# Substitutions in a minibinder against a YopX domain protein

The target was a YopX protein domain-containing protein from a Cyclobacteriaceae bacterium. Its site comprised the N-terminal segment, a stretch containing a strand, and a patch with two tryptophans. Every structure and binding effect described here was predicted by computation, not measured.

Target sequence: MTRIFKFKAWDITNKQLKRLGAVTLTKGELKLENHIILQFTGYVDKFGQEIYEDDILLSKGEERSRVVWSEEHNSWRLEQNGELVTLTQVFTQTTMRLCNFYEQDI

Starting binder, 79 residues: MKEINFEMDSGKPYVENNKLILDAIVIKEPNSDDPLPLGIKVLELKVVEKEGKKYLYLKIKFKDEDGEIREASFLFELQ

This is the structural model for those sequences.
């Protein structure tokens, strides 16, 4: 089995979500101060869009869920109406990725 | 102290034109038939120096086949 690691970053200063495919080194160092690193979960939505940490998914019936890491369960879960529910590929394939949580902070 | 035998795959980080290319870091997990990666959280991602060489350091936590929470770390050599 192969496992793939992909990342996005929320730039707190410039309020931008960006894919971390390439990062310019500053004096030979990776400097990501004032960034929030967001991890690819391995799941995709109904259109094949990759789902990252803190993404907002729209489900049938117009309900929104936030993809979060649960320390209690040691797994990715959905936060819905203040509750954590199990994240499954069967469910995410019925959803549409709308945005990331931090992008809503306009 | 059990070690999980991860193998490096083709998609590894490198430096090109003073940019660190992070795209599609890929590892192999032996003896796993799981169709999708589950329960892996990146704990650390940073550049470190060891013996005059630079590496990308990746630390993860995950749940093994027995349901135990484990940690693993990787060093990807950079030019």
């Amino acid at each position: 089995m192969t496992r793939i690691f992909k990342f996005k970053a929320w730039d707190i200063t410039n309020k931008q979500l960006k894919r971390l495919g390439a990062v310019t080194l500053t004096k030979g160092e990776l400097k990501l101060e004032n960034h929030i690193i967001l991890q690819f979960t391995g799941y995709v939505d109904k259109f094949g869009q990759e789902i990252y940490e803190d993404d907002i998914l729209l489900s049938k019936g117009e309900e929104r869920s936030r993809v979060v890491w649960s320390e209690e369960h040691n797994s990715w879960r959905l936060e819905q109406n203040g509750e954590l529910v199990t994240l499954t590929q069967v469910f995410t394939q019925t959803t549409m990725r709308l945005c990331n949580f931090y992008e809503q902070d306009i | 102290m059990k070690e999980i035998n991860f193998e490096m795959d083709s998609g590894k980080p490198y430096v090109e034109n003073n940019k660190l290319i992070l795209d599609a870091i890929v590892i192999k997990e032996p003896n796993s038939d799981d169709p999708l990666p589950l329960g892996i959280k990146v704990l650390e991602l940073k550049v470190v120096e060891k013996e005059g060489k630079k590496y990308l350091y990746l630390k993860i936590k995950f749940k093994d086949e027995d349901g135990e929470i484990r940690e693993a770390s990787f060093l990807f050599e950079l030019q």

The starting binder made backbone hydrogen bonds along the target's Met1–Phe5 and Gly21–Leu25 segments. Its nonpolar side chains covered target Phe5, Phe7, Leu25 and Leu30, and its Lys41 and Lys61 formed salt bridges with target Glu53 and Glu71. Each mutant was made from, and compared with, the current lead, initially this design.

## N18E

Binder Asn18 hydrogen-bonded to the backbone of target Leu25 through both main chain and side chain. The substitution was predicted to be harmless, but the lead stood. Glu18 kept only the main-chain bond, suggesting that the amide's bond was dispensable.

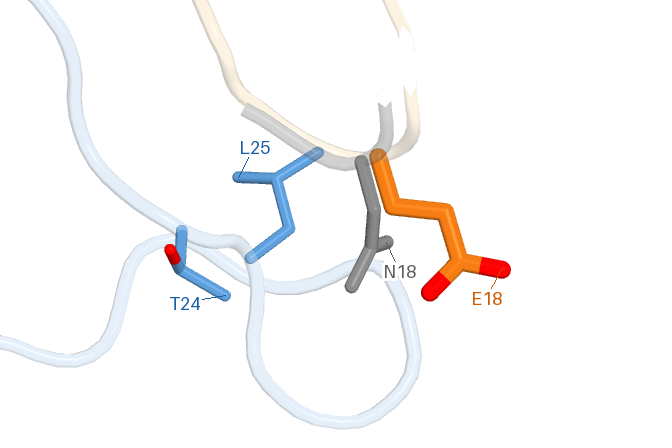
N18E beside target Thr24 and Leu25, with the old side chain gray, the new one orange and target residues blue. In every panel, a dashed line is a polar contact in that particular model; the text goes by what most predictions agree on, which may be fewer bonds.

## A24E

Binder Ala24, in a loop, only grazed target Ile4, Phe5 and Lys6. The calculation favored this mutant, which became the current lead. Glu24 packed against target Ile4 and formed a salt bridge with Lys6, so added reach and complementary charge probably explained the gain.

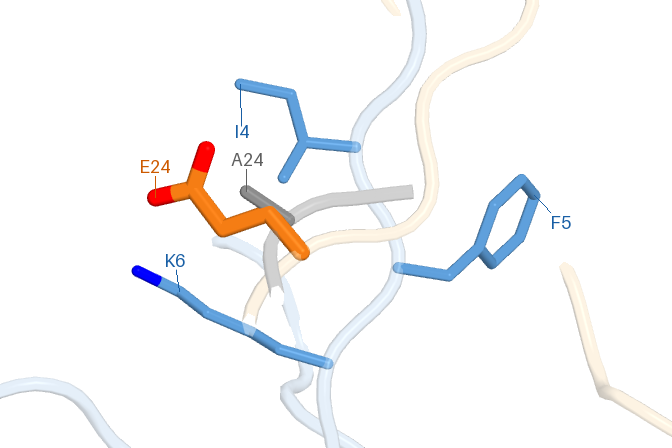
A24E with target Ile4, Phe5 and Lys6.

## I40P and L56K

Binder Ile40 lay against target Arg3 and Phe5, its backbone bonded to Gln39; binder Leu56 had no lasting target contact. The predicted effect was strongly negative, and no reliable pose emerged. Proline lacks a backbone NH to donate, while lysine may have put charge into the binder's core. Either could have been responsible.

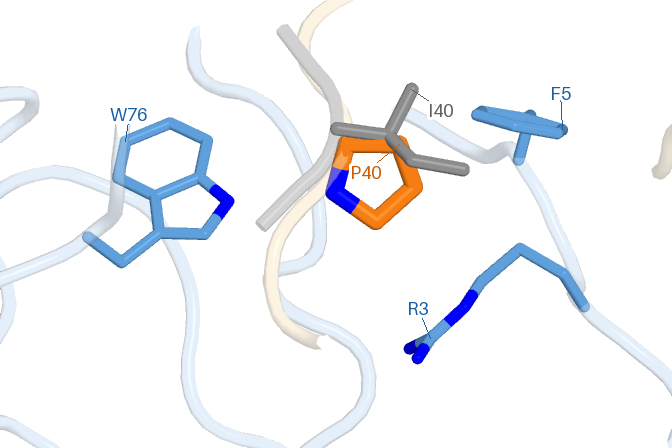
I40P with target Arg3, Phe5 and Trp76.

## V15N and E29W

Binder Val15 rested on target Leu25, and binder Glu29 made a backbone bond with target Met1. The modelled interface deteriorated. Trp29 retained that bond and added packing on target Arg3, but Asn15 hardly reached Leu25. Losing a nonpolar contact was a plausible cause, although the tryptophan could also have contributed.

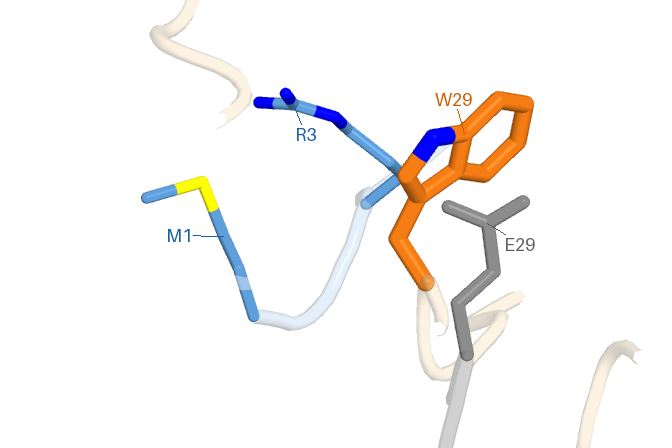
E29W with target Met1 and Arg3.

## L22A and P35G

Binder Leu22 packed against target Leu20 and bonded to the Gly21 backbone, while binder Pro35 brushed target Met1. This mutant was inferior by the score. Ala22 lost both interactions, Gly35 made no lasting contact, and binder Leu20 lost its backbone bond to target Val23. The smaller side chain may have loosened the strand pairing, though glycine's flexibility was another candidate.

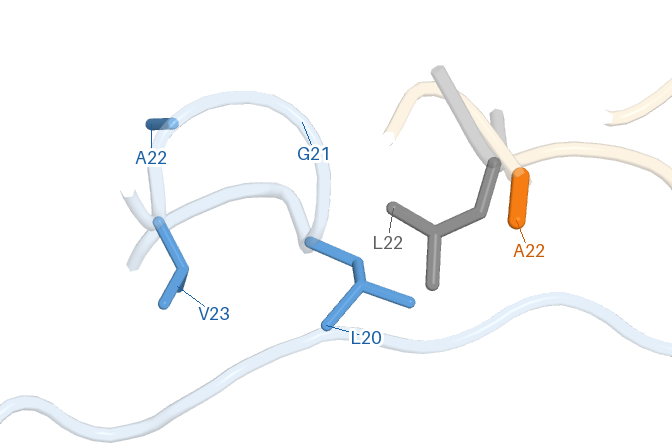
L22A with target Leu20, Gly21, Ala22 and Val23.

## V47Y and F62Y

Binder Val47 made marginal contact with target Leu25, Gly28 and Leu30, as did binder Phe62 with target Asn74. The calculation was indifferent, and the lead was retained. Tyr47 packed on target Leu25 and Gly28, while Tyr62 remained peripheral. Packing lost by binder Val15, Ile60 and Lys61 may have offset the new contacts.

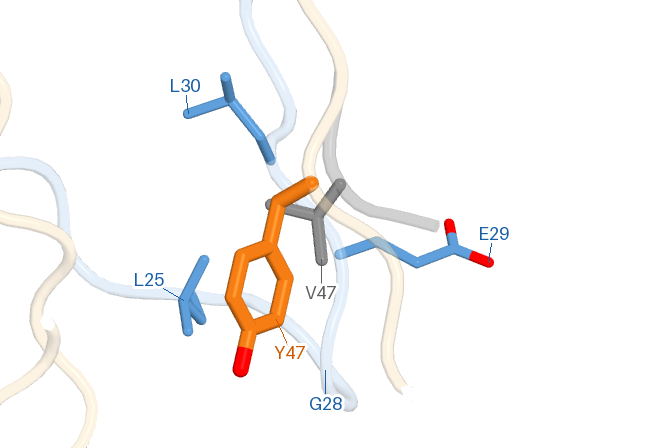
V47Y with target Leu25, Gly28, Glu29 and Leu30.

## K28R and P35E

Binder Lys28 and Pro35 each skimmed target Met1. The predicted effect was negligible, leaving the lead in place. Arg28 and Glu35 likewise touched the target's N-terminus only lightly, consistent with a tolerant edge of the interface.

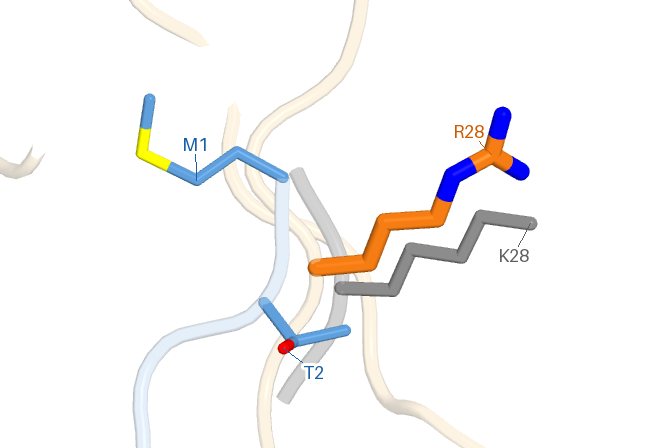
K28R with target Met1 and Thr2.

## D34G and L45H

Binder Asp34 scarcely met target Met1, whereas binder Leu45, on a strand, packed against target Phe7 and Leu30. The pair was strongly disfavored by the calculation, which found no dependable pose. A polar histidine probably suited that hydrophobic patch poorly, but its effect was not separated from the glycine's.

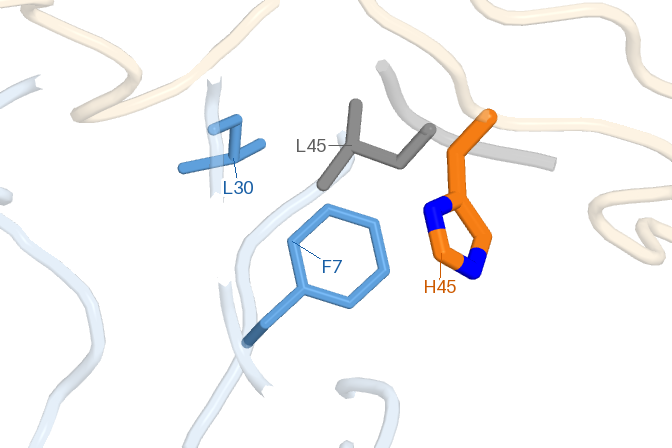
L45H, with the mutant laid onto the earlier design's pose, beside target Phe7 and Leu30.

## I27V and D34E

Binder Ile27 bonded to the backbone of target Arg3 and packed on Phe5; binder Asp34 lay at the fringe, near target Met1. The modelled interface was about as good as before, and neither substitution was kept. Val27 preserved both interactions and Glu34 stayed marginal, as expected of conservative replacements.

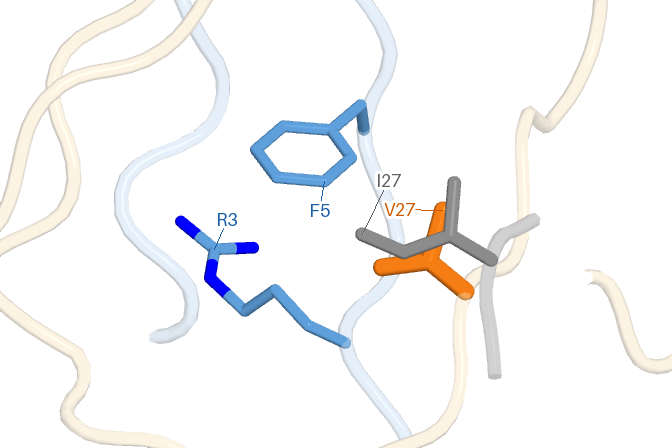
I27V with target Arg3 and Phe5.

## E44K

Binder Glu44, on a strand, had no persistent contact with the target. Reversing its charge was predicted to be harmless, and the lead did not change. Lys44 also stayed clear of the target.

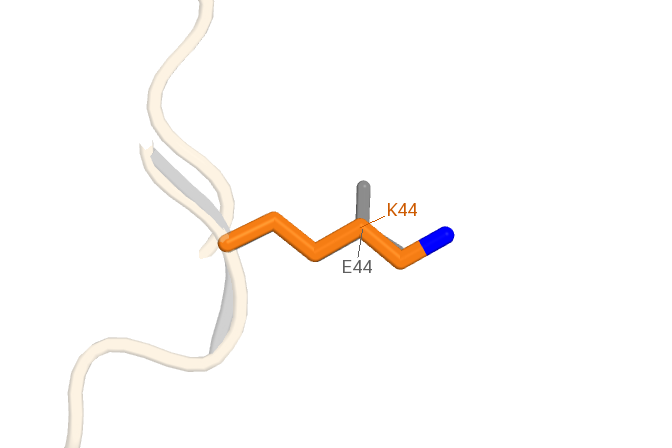
E44K, with no target residue near enough to be drawn.

## I25M and G39N

Binder Ile25 made a backbone bond with target Phe5, and binder Gly39 barely reached target Trp69 and Asn74. The modelled interface improved, making this mutant the current lead. Met25 kept the bond and packed on Phe5. Asn39 packed against target Trp69 and Ser75 and hydrogen-bonded to the Trp76 backbone. Both plausibly filled unused space, but neither was tested alone.

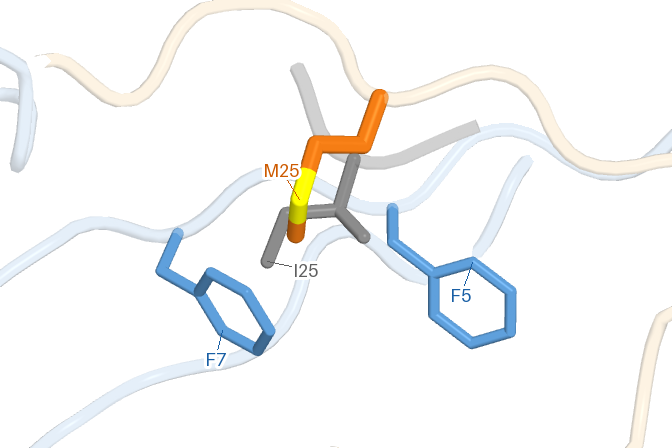
I25M with target Phe5 and Phe7.

## L36I and L38Q

Binder Leu36 lay on target Thr2 and Arg3. Binder Leu38 packed on target Tyr43, with backbone bonds to Arg3 and Trp76. The mutant was level with the lead by the score and was not adopted. Ile36 additionally reached target Met1, while Gln38 still met Tyr43 but traded the earlier bonds for one to the Thr41 backbone. Gains and losses may have balanced.

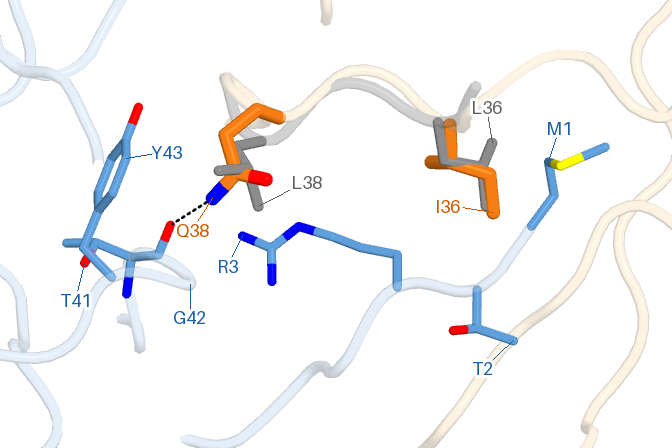
L36I and L38Q with target Met1, Thr2, Arg3, Thr41, Gly42 and Tyr43.

## E44K with Met25 and Asn39 present

Binder Glu44 still had no stable target contact in the current lead. This time the substitution was predicted to be very harmful. Lys44 made no lasting contact either, although binder Lys19, Pro37 and Leu58 lost interactions elsewhere. The contacts did not explain the size of the drop, and the earlier tolerance evidently did not transfer.

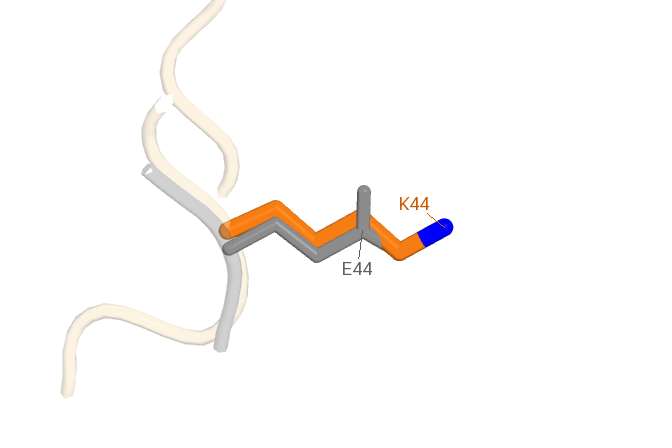
E44K in the later design, with no target residue close enough to show.

## E24R and P35D

Binder Glu24 formed a salt bridge with target Lys6, though it also lay near the like-charged Glu50; binder Pro35 now packed on target Met1. The calculation disfavored the pair. Arg24 packed on target Ile4 without a salt bridge, and Asp35 only brushed Met1. Losing the charge pair was a likely cause, in keeping with A24E, but Asp35 may have contributed.

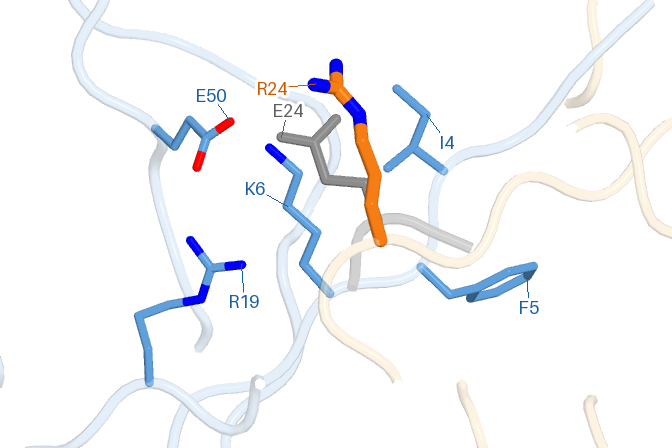
E24R with target Ile4, Phe5, Lys6, Arg19 and Glu50.

## I21M and D23Q

Binder Ile21 packed against target Ala22, and binder Asp23 formed a salt bridge with target Arg19. No appreciable change was predicted, so the lead remained. Met21 preserved the packing. Gln23 gave up the salt bridge, but binder Glu24 acquired one with Arg19, possibly compensating.

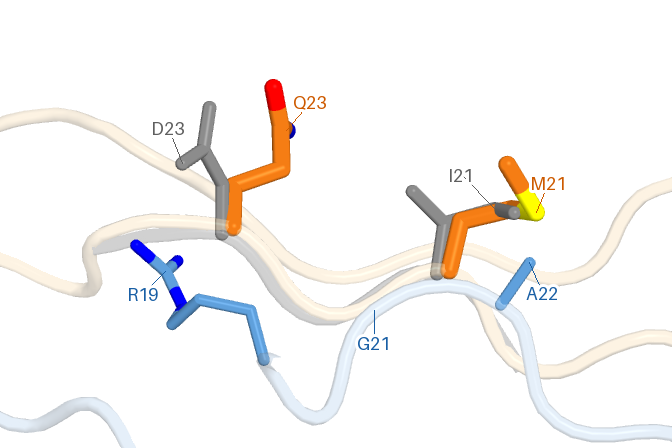
I21M and D23Q with target Arg19, Gly21 and Ala22.

## L38Q and F74V

Binder Leu38 contacted target Arg3, Tyr43 and Trp76, while binder Phe74, on a strand, had no lasting target contact. The predicted effect was positive, and the mutant became the current lead. Gln38 kept a backbone bond to target Arg3 and packed against it; Val74 stayed off the interface. Binder Val47 regained target Leu30, but binder Ile27, Pro35 and Leu36 lost interactions. The contacts offered no clear explanation, and because L38Q had been neutral alongside L36I, an indirect role for F74V was possible.

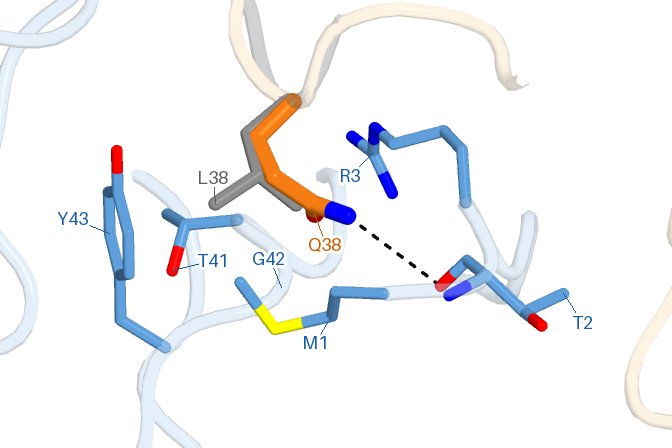
L38Q with target Met1, Thr2, Arg3, Thr41, Gly42 and Tyr43.

## Final design and the target's preferences

The best design carried A24E, I25M, L38Q, G39N and F74V. It was far superior to the start by the score, with a confidently modelled interface.

Final binder: MKEINFEMDSGKPYVENNKLILDEMVIKEPNSDDPLPQNIKVLELKVVEKEGKKYLYLKIKFKDEDGEIREASVLFELQ

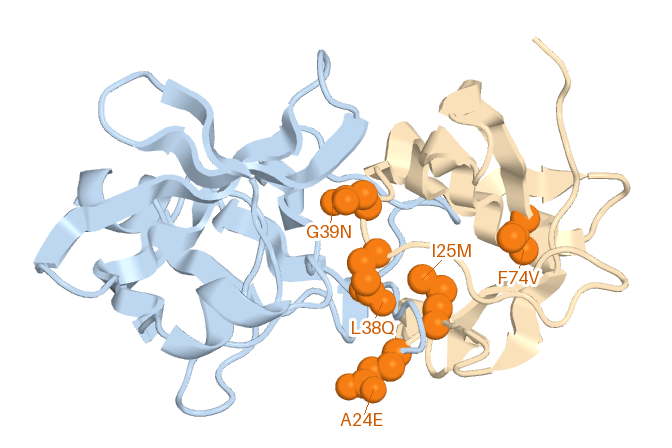
The final complex, with the target pale blue, the binder pale orange and side chains differing from the start as orange spheres.

The predictions favored a nonpolar face, with binder Met25, Ile27, Ile40, Val42 and Ile60 on target Phe5, and binder Val42 and Leu45 on target Phe7. Binder Val15, Leu20, Leu22 and Val47 covered the target's Leu20, Leu25 and Leu30, alongside backbone pairing from binder positions 18, 20 and 22.

Around this face, the calculation favored an acidic side chain at binder position 24, opposite target Lys6, the only gain traced to a single substitution. Amides at binder positions 38 and 39 belonged to favored pairs. Binder Lys41 and Lys61 kept their salt bridges to target Glu53 and Glu71, but were never varied.

The predictions argued against polar residues at binder positions 15 and 45, alanine at 22, arginine at 24, proline at 40 and lysine at 56, although each was tested with a second substitution. They also argued against lysine at binder position 44 once Met25 and Asn39 were present, despite its lack of lasting target contact.